# Mutating a nanobody against a DUF6434 domain-containing protein

A tryptophan sits in a helix of the target, a DUF6434 domain-containing protein, at a site bordered by arginines, a second helical stretch and short loops. The binder is a 126-residue nanobody.

Target sequence: MAFDWHGGTITRDTPIGSDYRSTQNVRRFMCEQCGAGFRFDRPFMAWIRSGAPRTMGEVVDEWKRLNGETGASALP

Starting nanobody: DVQLVESGGGLVQAGGSLRVSCAASGRTSILKNYGWFRQAPGKEREFVAAINWGDGSTYYADSVKGRFTISRDSAKNTVYLQMNSLKPEDTAVYYCAATRHSELRDPSIEELYDYWGQGTQVTVSS

Structure prediction before any mutation:
């Protein structure tokens, strides 16, 4: 029973396995969680595929950490 | 911005030693892991060693284990690669790289690294 990365319901608890794919469904989830500024890039996708995050929540949290969401971000 | 600048490369006889350095400048607080990669003429760039900035954990390619040591000096924002028992096959351009990701499952993956230096040449003669 593989998770449907194209149409399945993604939550923060959704496990990431070897079947993970950076689909439009995943992009929509990330935009909902992180805002319209979310964009996949090569290092971030490599980090996900390396197996470092175990759930989608960890992916959300890492993106937010790298990009800063509040006025405390590194953006001048 | 973040900048990485390697130094310390040069010509050394086989069996000798050399230390290369990577000085990080700019917004260095975002850098969580550093790595050394190398590229010999006509070959693909390959992983050499990595260090976690926070806890000092190190990782080495099998080909250099026991001969090379990666280390850090937090006061200088500098990473070192001490290369002992050098062989002609160690001849390469050595690149410093850094990533913002704190947790790495496999630090040998080039694509994980956000920032790269311009490289320093190490030549080992017999």
């Amino acid at each position: 029973m593989a998770f449907d990365w194209h149409g399945g319901t993604i939550t923060r608890d959704t496990p990431i396995g070897s079947d993970y794919r950076s689909t439009q469904n995943v992009r929509r989830f990330m935009c909902e969680q992180c805002g319209a500024g979310f964009r996949f890039d090569r290092p971030f996708m490599a980090w996900i595929r390396s197996g470092a995050p175990r759930t989608m929540g960890e992916v959300v949290d890492e993106w937010k950490r790298l990009n800063g969401e509040t006025g405390a971000s590194a953006l001048p | 911005d973040v900048q990485l600048v390697e130094s310390g490369g040069g010509l050394v006889q086989a069996g000798g030693s050399l230390r290369v350095s990577c000085a990080a400048s700019g917004r260095t607080s975002i850098l969580k892991n550093y790595g050394w990669f190398r590229q010999a003429p006509g070959k693909e760039r390959e992983f050499v060693a990595a260090i976690n900035w926070g806890d000092g954990s190190t990782y080495y390619a099998d080909s250099v284990k026991g001969r090379f040591t990666i280390s850090r000096d937090s006061a200088k924002n500098t990473v070192y690669l001490q290369m002992n028992s050098l062989k002609p096959e160690d001849t390469a351009v050595y690149y410093c790289a850094a990533t913002r990701h704190s947790e790495l499952r496999d630090p040998s993956i080039e694509e994980l690294y956000d920032y790269w230096g311009q490289g320093t040449q190490v030549t080992v003669s017999s």

The structures and binding effects described here come from a prediction model and are plausible estimates, never measurements. Numbering runs sequentially along each chain, without an antibody scheme.

The tryptophan is target W47. In the binder's CDR3 loop, H101 lies against target F44, W47 and E62, and L112 against target A46 and W47. Each step mutates the running best, initially the starting nanobody, and is compared with it.

## Step 1: D114Q

D114Q in CDR3 is favored by the calculation and becomes the running best. Aspartate and glutamine both rest on target P43, but the neutral amide may suit this nonpolar ring better. Elsewhere, binder K32 gains a salt bridge to target E69.

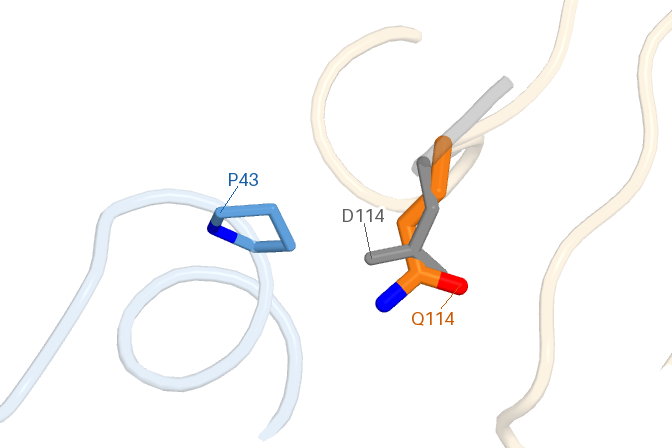
D114Q beside target P43, with the old side chain gray, the new one orange and target residues blue. The close-ups each come from a single predicted structure, whose polar contacts are dashed; the text counts only contacts that most of the models share.

## Step 2: K32R

K32R in CDR1 leaves predicted binding about the same and is not kept. Arginine preserves both the salt bridge to target E69 and the positive charge near the similarly charged target R65.

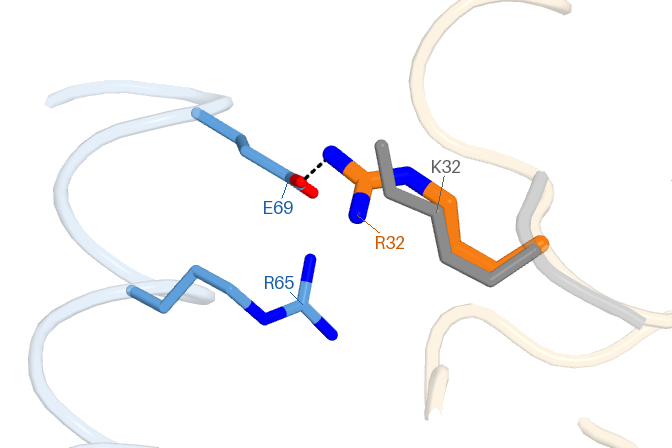
K32R with target R65 and E69.

## Step 3: K32R, R100G and R105K

Combining K32R with R100G and R105K in CDR3 gives a better predicted binder, and all three are carried forward. Binder R32 now leans on target R65, without the E69 bridge. G100 retains a backbone hydrogen bond to target R65 but gives up the arginine's contacts with L66, E69 and T70. K105 only grazes target S50, whereas arginine lay along S50, G51 and A52.

Binder R27 gains a hydrogen bond to the backbone of target L66, and H101 adds packing on target P43 and L66. Binder E103 loses its backbone bond to target W47, and I109 leaves target S50. Removing the long side chain at 100 may let its neighbors settle closer, but this step cannot apportion credit.

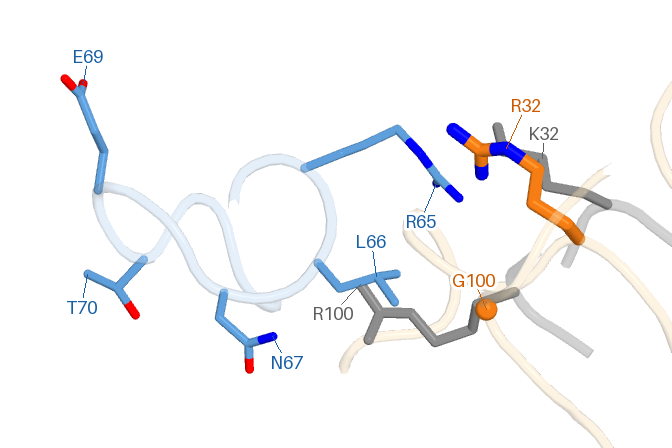
R100G and K32R with target R65, L66, N67, E69 and T70.

## Step 4: Y113L

With Y113L in CDR3, the modelled interaction gets weaker, so tyrosine stays. Both side chains merely brush target P43, leaving the loss unexplained by contacts.

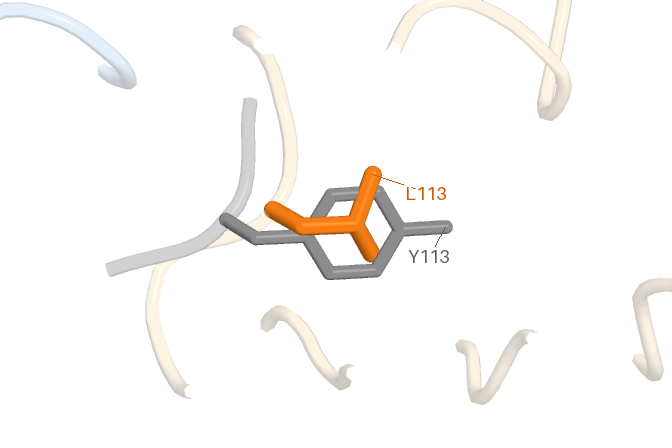
Y113L, with no target residue near enough to draw.

## Step 5: E111V

The calculation favors E111V in CDR3, which joins the running best. Glutamate forms salt bridges with target R42 and R49, while valine simply packs against R42. Exposed charge pairs compete with water, so a compact nonpolar contact may be worth more here.

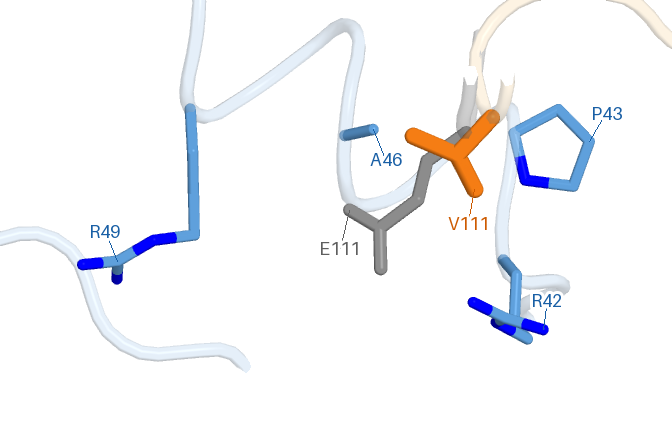
E111V with target R42, P43, A46 and R49.

## Step 6: R32M, V111N and Y113F

R32M, V111N and Y113F together make a far poorer predicted binder and are discarded. The model cannot place this variant reliably, so its contacts are unknown. The mutations remove a charge beside target R65, add polarity beside target R42 and delete a hydroxyl at binder 113, and their effects cannot be separated.

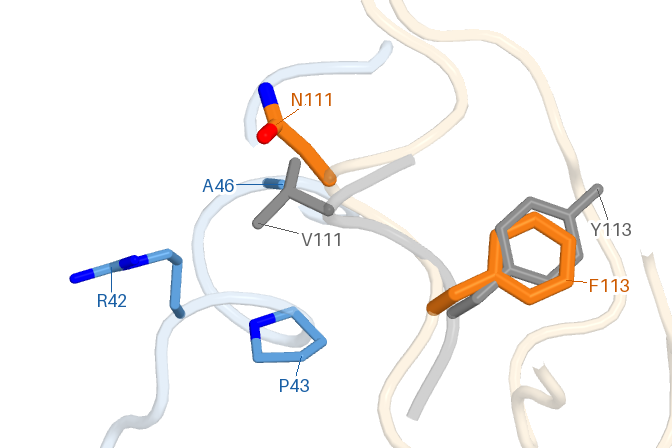
V111N and Y113F with target R42, P43 and A46.

## Step 7: R32W and L104N

R32W with L104N in CDR3 is strongly disfavored by the calculation and is dropped. Beforehand, binder R32 rests on target R65 and L104 skims target W47; afterwards, no dependable binding arrangement emerges. Either the bulky ring or the lost leucine could be responsible.

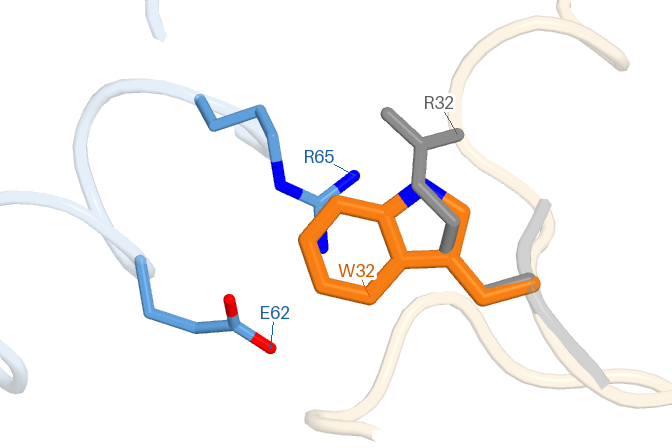
R32W, laid onto the earlier design's pose, with target E62 and R65.

## Step 8: I30S

I30S in CDR1 weakens the modelled interaction and is not adopted. Isoleucine packs on target L66 and makes a backbone hydrogen bond to R65, whereas serine hardly reaches either. Binder R27 also loses its bond to target L66, suggesting that the hydrophobic side chain holds CDR1 in place.

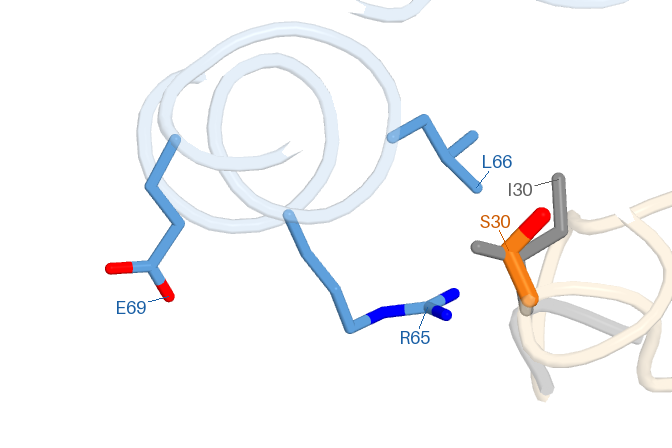
I30S with target R65, L66 and E69.

## Step 9: D55S

D55S in CDR2 makes essentially no difference to the calculation, and the running best stands. Neither residue has a persistent contact with the target.

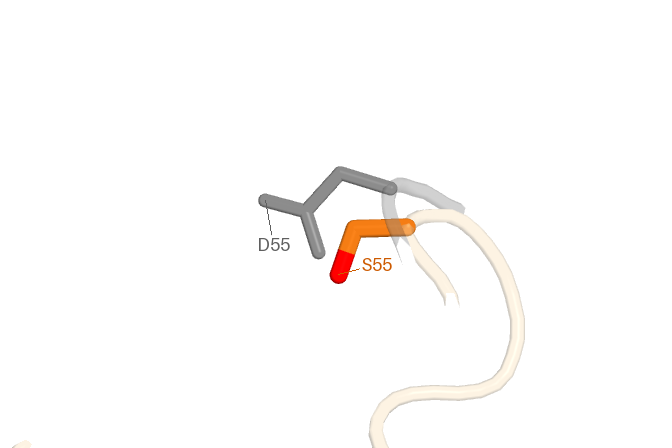
D55S, with no target residue within drawing range.

## Step 10: K105R

Restoring arginine with K105R yields a poorer predicted binder, so lysine remains. Lysine here lies against target G51 and A52; arginine lies against S50 and G51 and hydrogen-bonds to the G51 backbone. The extra bond does not explain a loss, but the reversal suggests that lysine contributes to the gain in step 3.

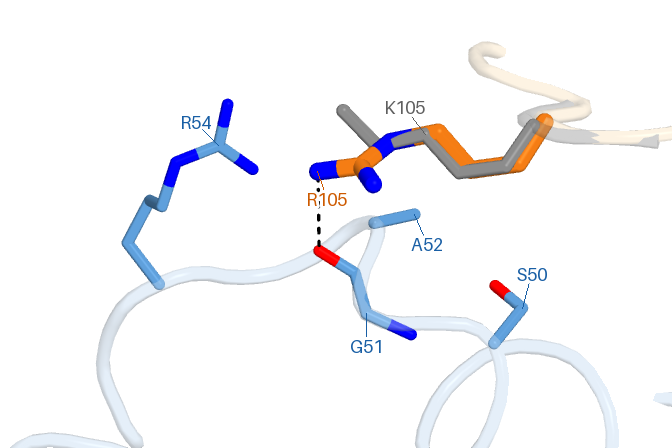
K105R with target S50, G51, A52 and R54.

## Step 11: L112W

The modelled interaction gets much weaker with L112W in CDR3, which is rejected. Leucine fits against target A46 and W47, while the tryptophan variant has no trustworthy pose. The larger ring probably lacks room against this helix.

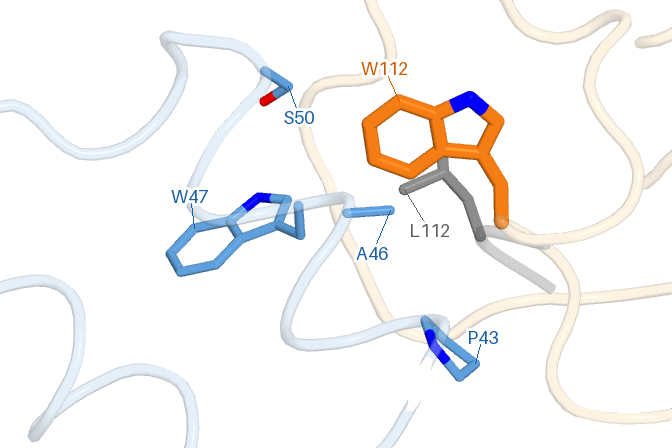
L112W with target P43, A46, W47 and S50.

## Step 12: R27H, S29K and V111F

R27H and S29K in CDR1, together with V111F, are heavily disfavored by the calculation and are set aside. Binder H27 lacks the arginine's bond to the target L66 backbone, and K29 loses the serine's faint contact with target E69. F111 still packs on target R42.

Binder I30 and S102 lose backbone bonds to target R65 and W47 respectively, and H101 leaves target P43, although binder E103 regains its bond to W47. The disturbance spans both loops and cannot be assigned to one mutation.

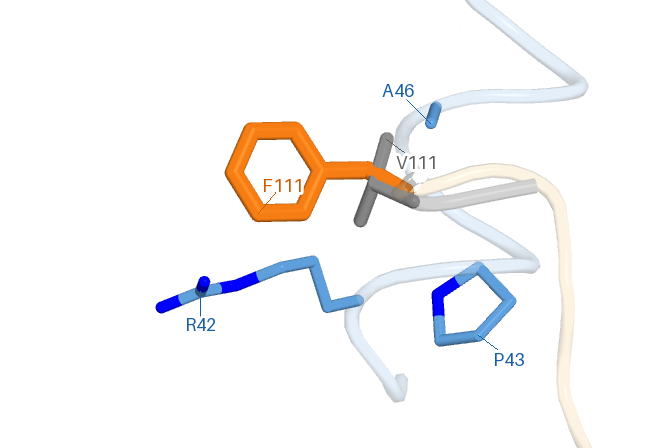
V111F with target R42, P43 and A46.

## Step 13: Q114I

Q114I produces a much poorer predicted binder, so glutamine is retained. Isoleucine also packs on target P43, but binder I30 loses its backbone bond to target R65. Removing charge is evidently insufficient at 114; the unbranched, polar glutamine may better preserve the arrangement of the loops.

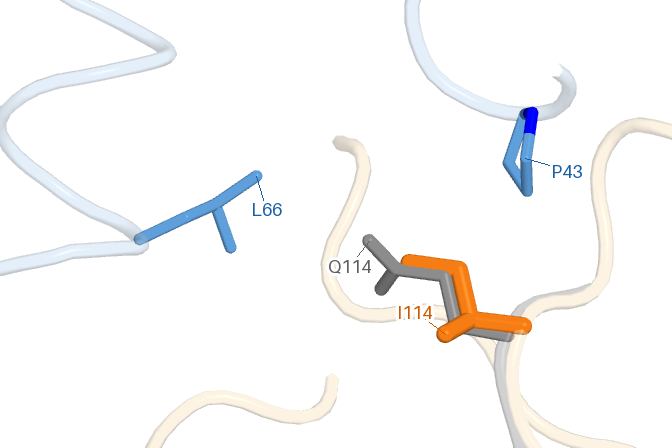
Q114I with target P43 and L66.

## Step 14: D55S and E103G

Pairing D55S with E103G in CDR3 strengthens the modelled interaction, and both enter the running best. Binder 55 stays clear of the target, and 103 only skirts target A52 before and after. Since D55S alone is neutral, E103G is the likelier cause. The contacts offer no explanation, though glycine may ease the loop's turn.

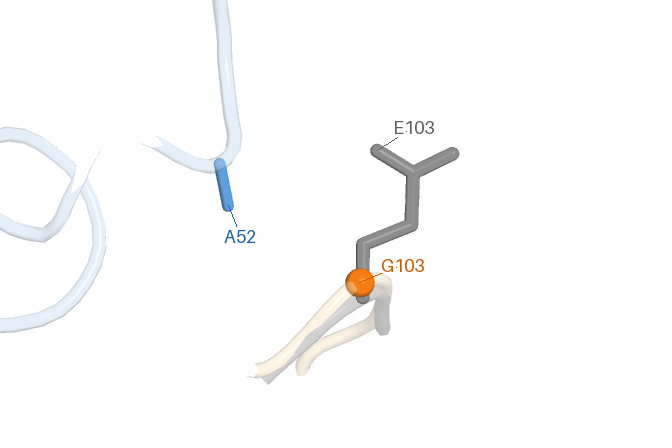
E103G beside target A52.

## Step 15: L104P and V111E

The calculation strongly disfavors L104P with V111E, and neither is kept. Proline loses the leucine's light contact with target W47. Valine now packs on target R42 and A46, whereas glutamate only grazes them and P43. This agrees with step 5, but proline may also distort CDR3.

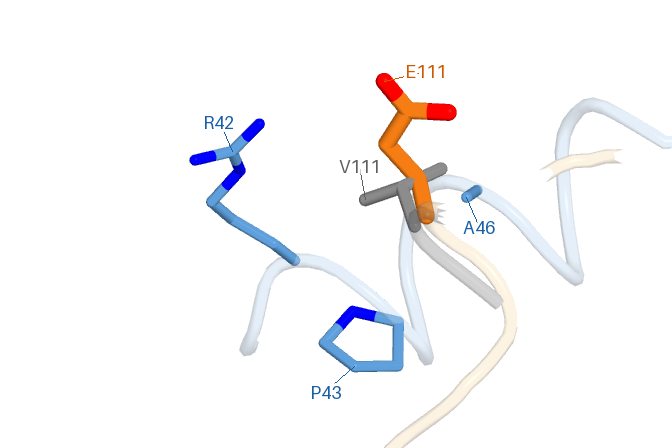
V111E with target R42, P43 and A46.

## Step 16: R27K, R32H and V111I

R27K, R32H and V111I give a poorer predicted binder, leaving the running best unchanged. Binder K27 keeps the bond to the target L66 backbone but loses the arginine's packing on T70. H32 packs on and hydrogen-bonds to target R65, replacing a pairing of like charges, while I111 preserves contact with target R42 and A46. An apparently better contact at 32 thus brings no net benefit in this combination.

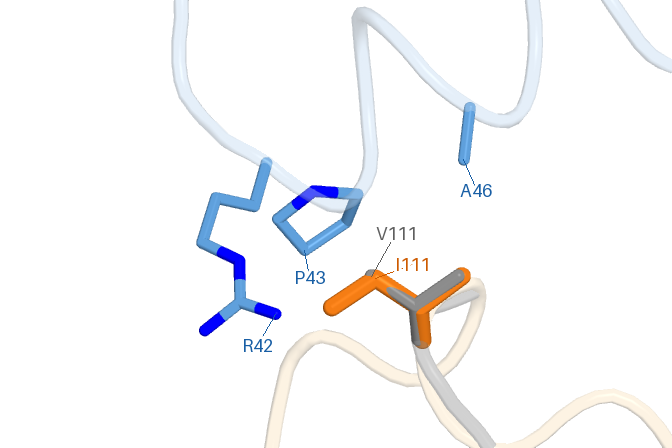
V111I with target R42, P43 and A46.

## Step 17: S102D and L104G

S102D and L104G in CDR3 weaken the modelled interaction greatly and are abandoned. Binder S102 makes backbone hydrogen bonds to target W47 and E62, plus another bond to E62; aspartate scarcely reaches either. G104 loses touch with target W47, though binder H101 gains packing on target E62. Repulsion between aspartate and E62 is plausible, but the glycine may contribute too.

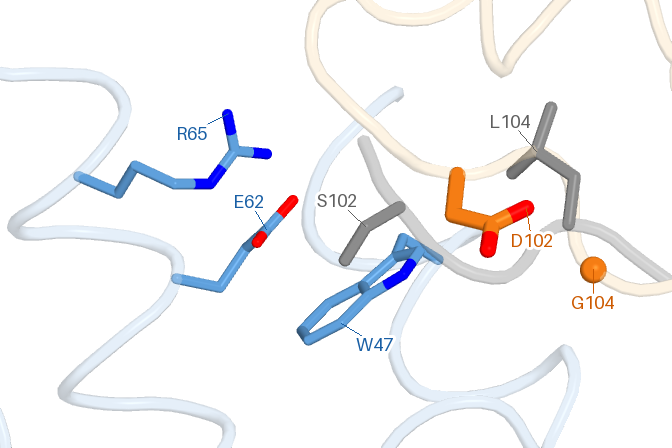
S102D and L104G with target W47, E62 and R65.

## Step 18: V111I

On its own, V111I leaves predicted binding essentially level, and valine stays. Both branched side chains pack on target R42 and A46. This points to the CDR1 mutations as the source of the loss in step 16.

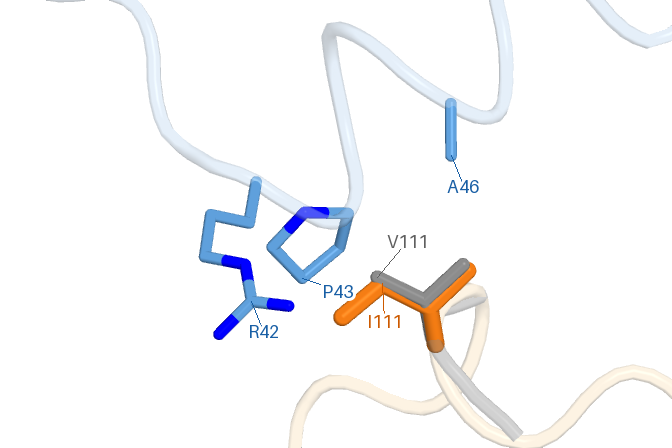
V111I alone, with target R42, P43 and A46.

## The resulting design

The overall best comes from step 14 and carries K32R, D55S, R100G, E103G, R105K, E111V and D114Q. It is a far better predicted binder than the starting nanobody, with a confidently modelled interface.

Final sequence: DVQLVESGGGLVQAGGSLRVSCAASGRTSILRNYGWFRQAPGKEREFVAAINWGSGSTYYADSVKGRFTISRDSAKNTVYLQMNSLKPEDTAVYYCAATGHSGLKDPSIEVLYQYWGQGTQVTVSS

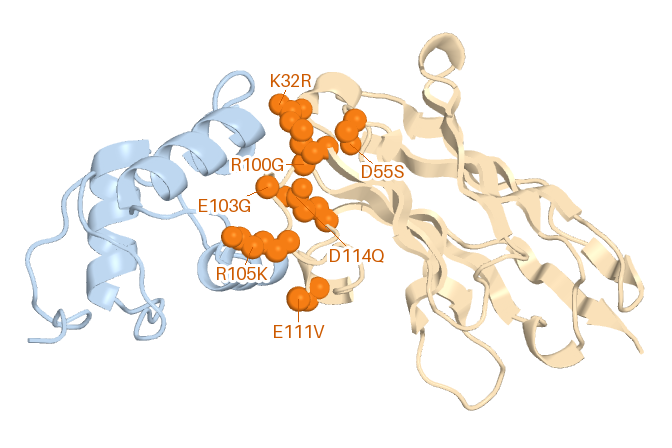
The final complex, with the target pale blue, the binder pale orange and side chains that differ from the start as orange spheres.

## What the predictions favor against this target

The predictions favor a CDR3 fitted closely around target W47. Binder H101 packs on target P43, F44, W47 and L66 and hydrogen-bonds to E62, while the small, neutral S102 bonds to target W47 and E62. Along the target helix from R42 to W47, modest nonpolar side chains are preferred: valine or isoleucine at binder 111 and leucine at 112. Glutamine is favored at binder 114, over target P43, and lysine at 105, beside target G51.

At target R65 and L66, the favored design uses a hydrophobic I30, a long, hydrogen-bonding R27 and the backbone of G100. Its glycines at 100 and 103, like R32, are supported only in combinations.

The calculations argue against glutamate at binder 111, tryptophan at 112, leucine at 113, isoleucine at 114, serine at 30 and arginine at 105. An acid at 102 and replacements of L104 are also suspect, though never tested alone. Here, an additional salt bridge or hydrogen bond does not by itself make a better predicted binder.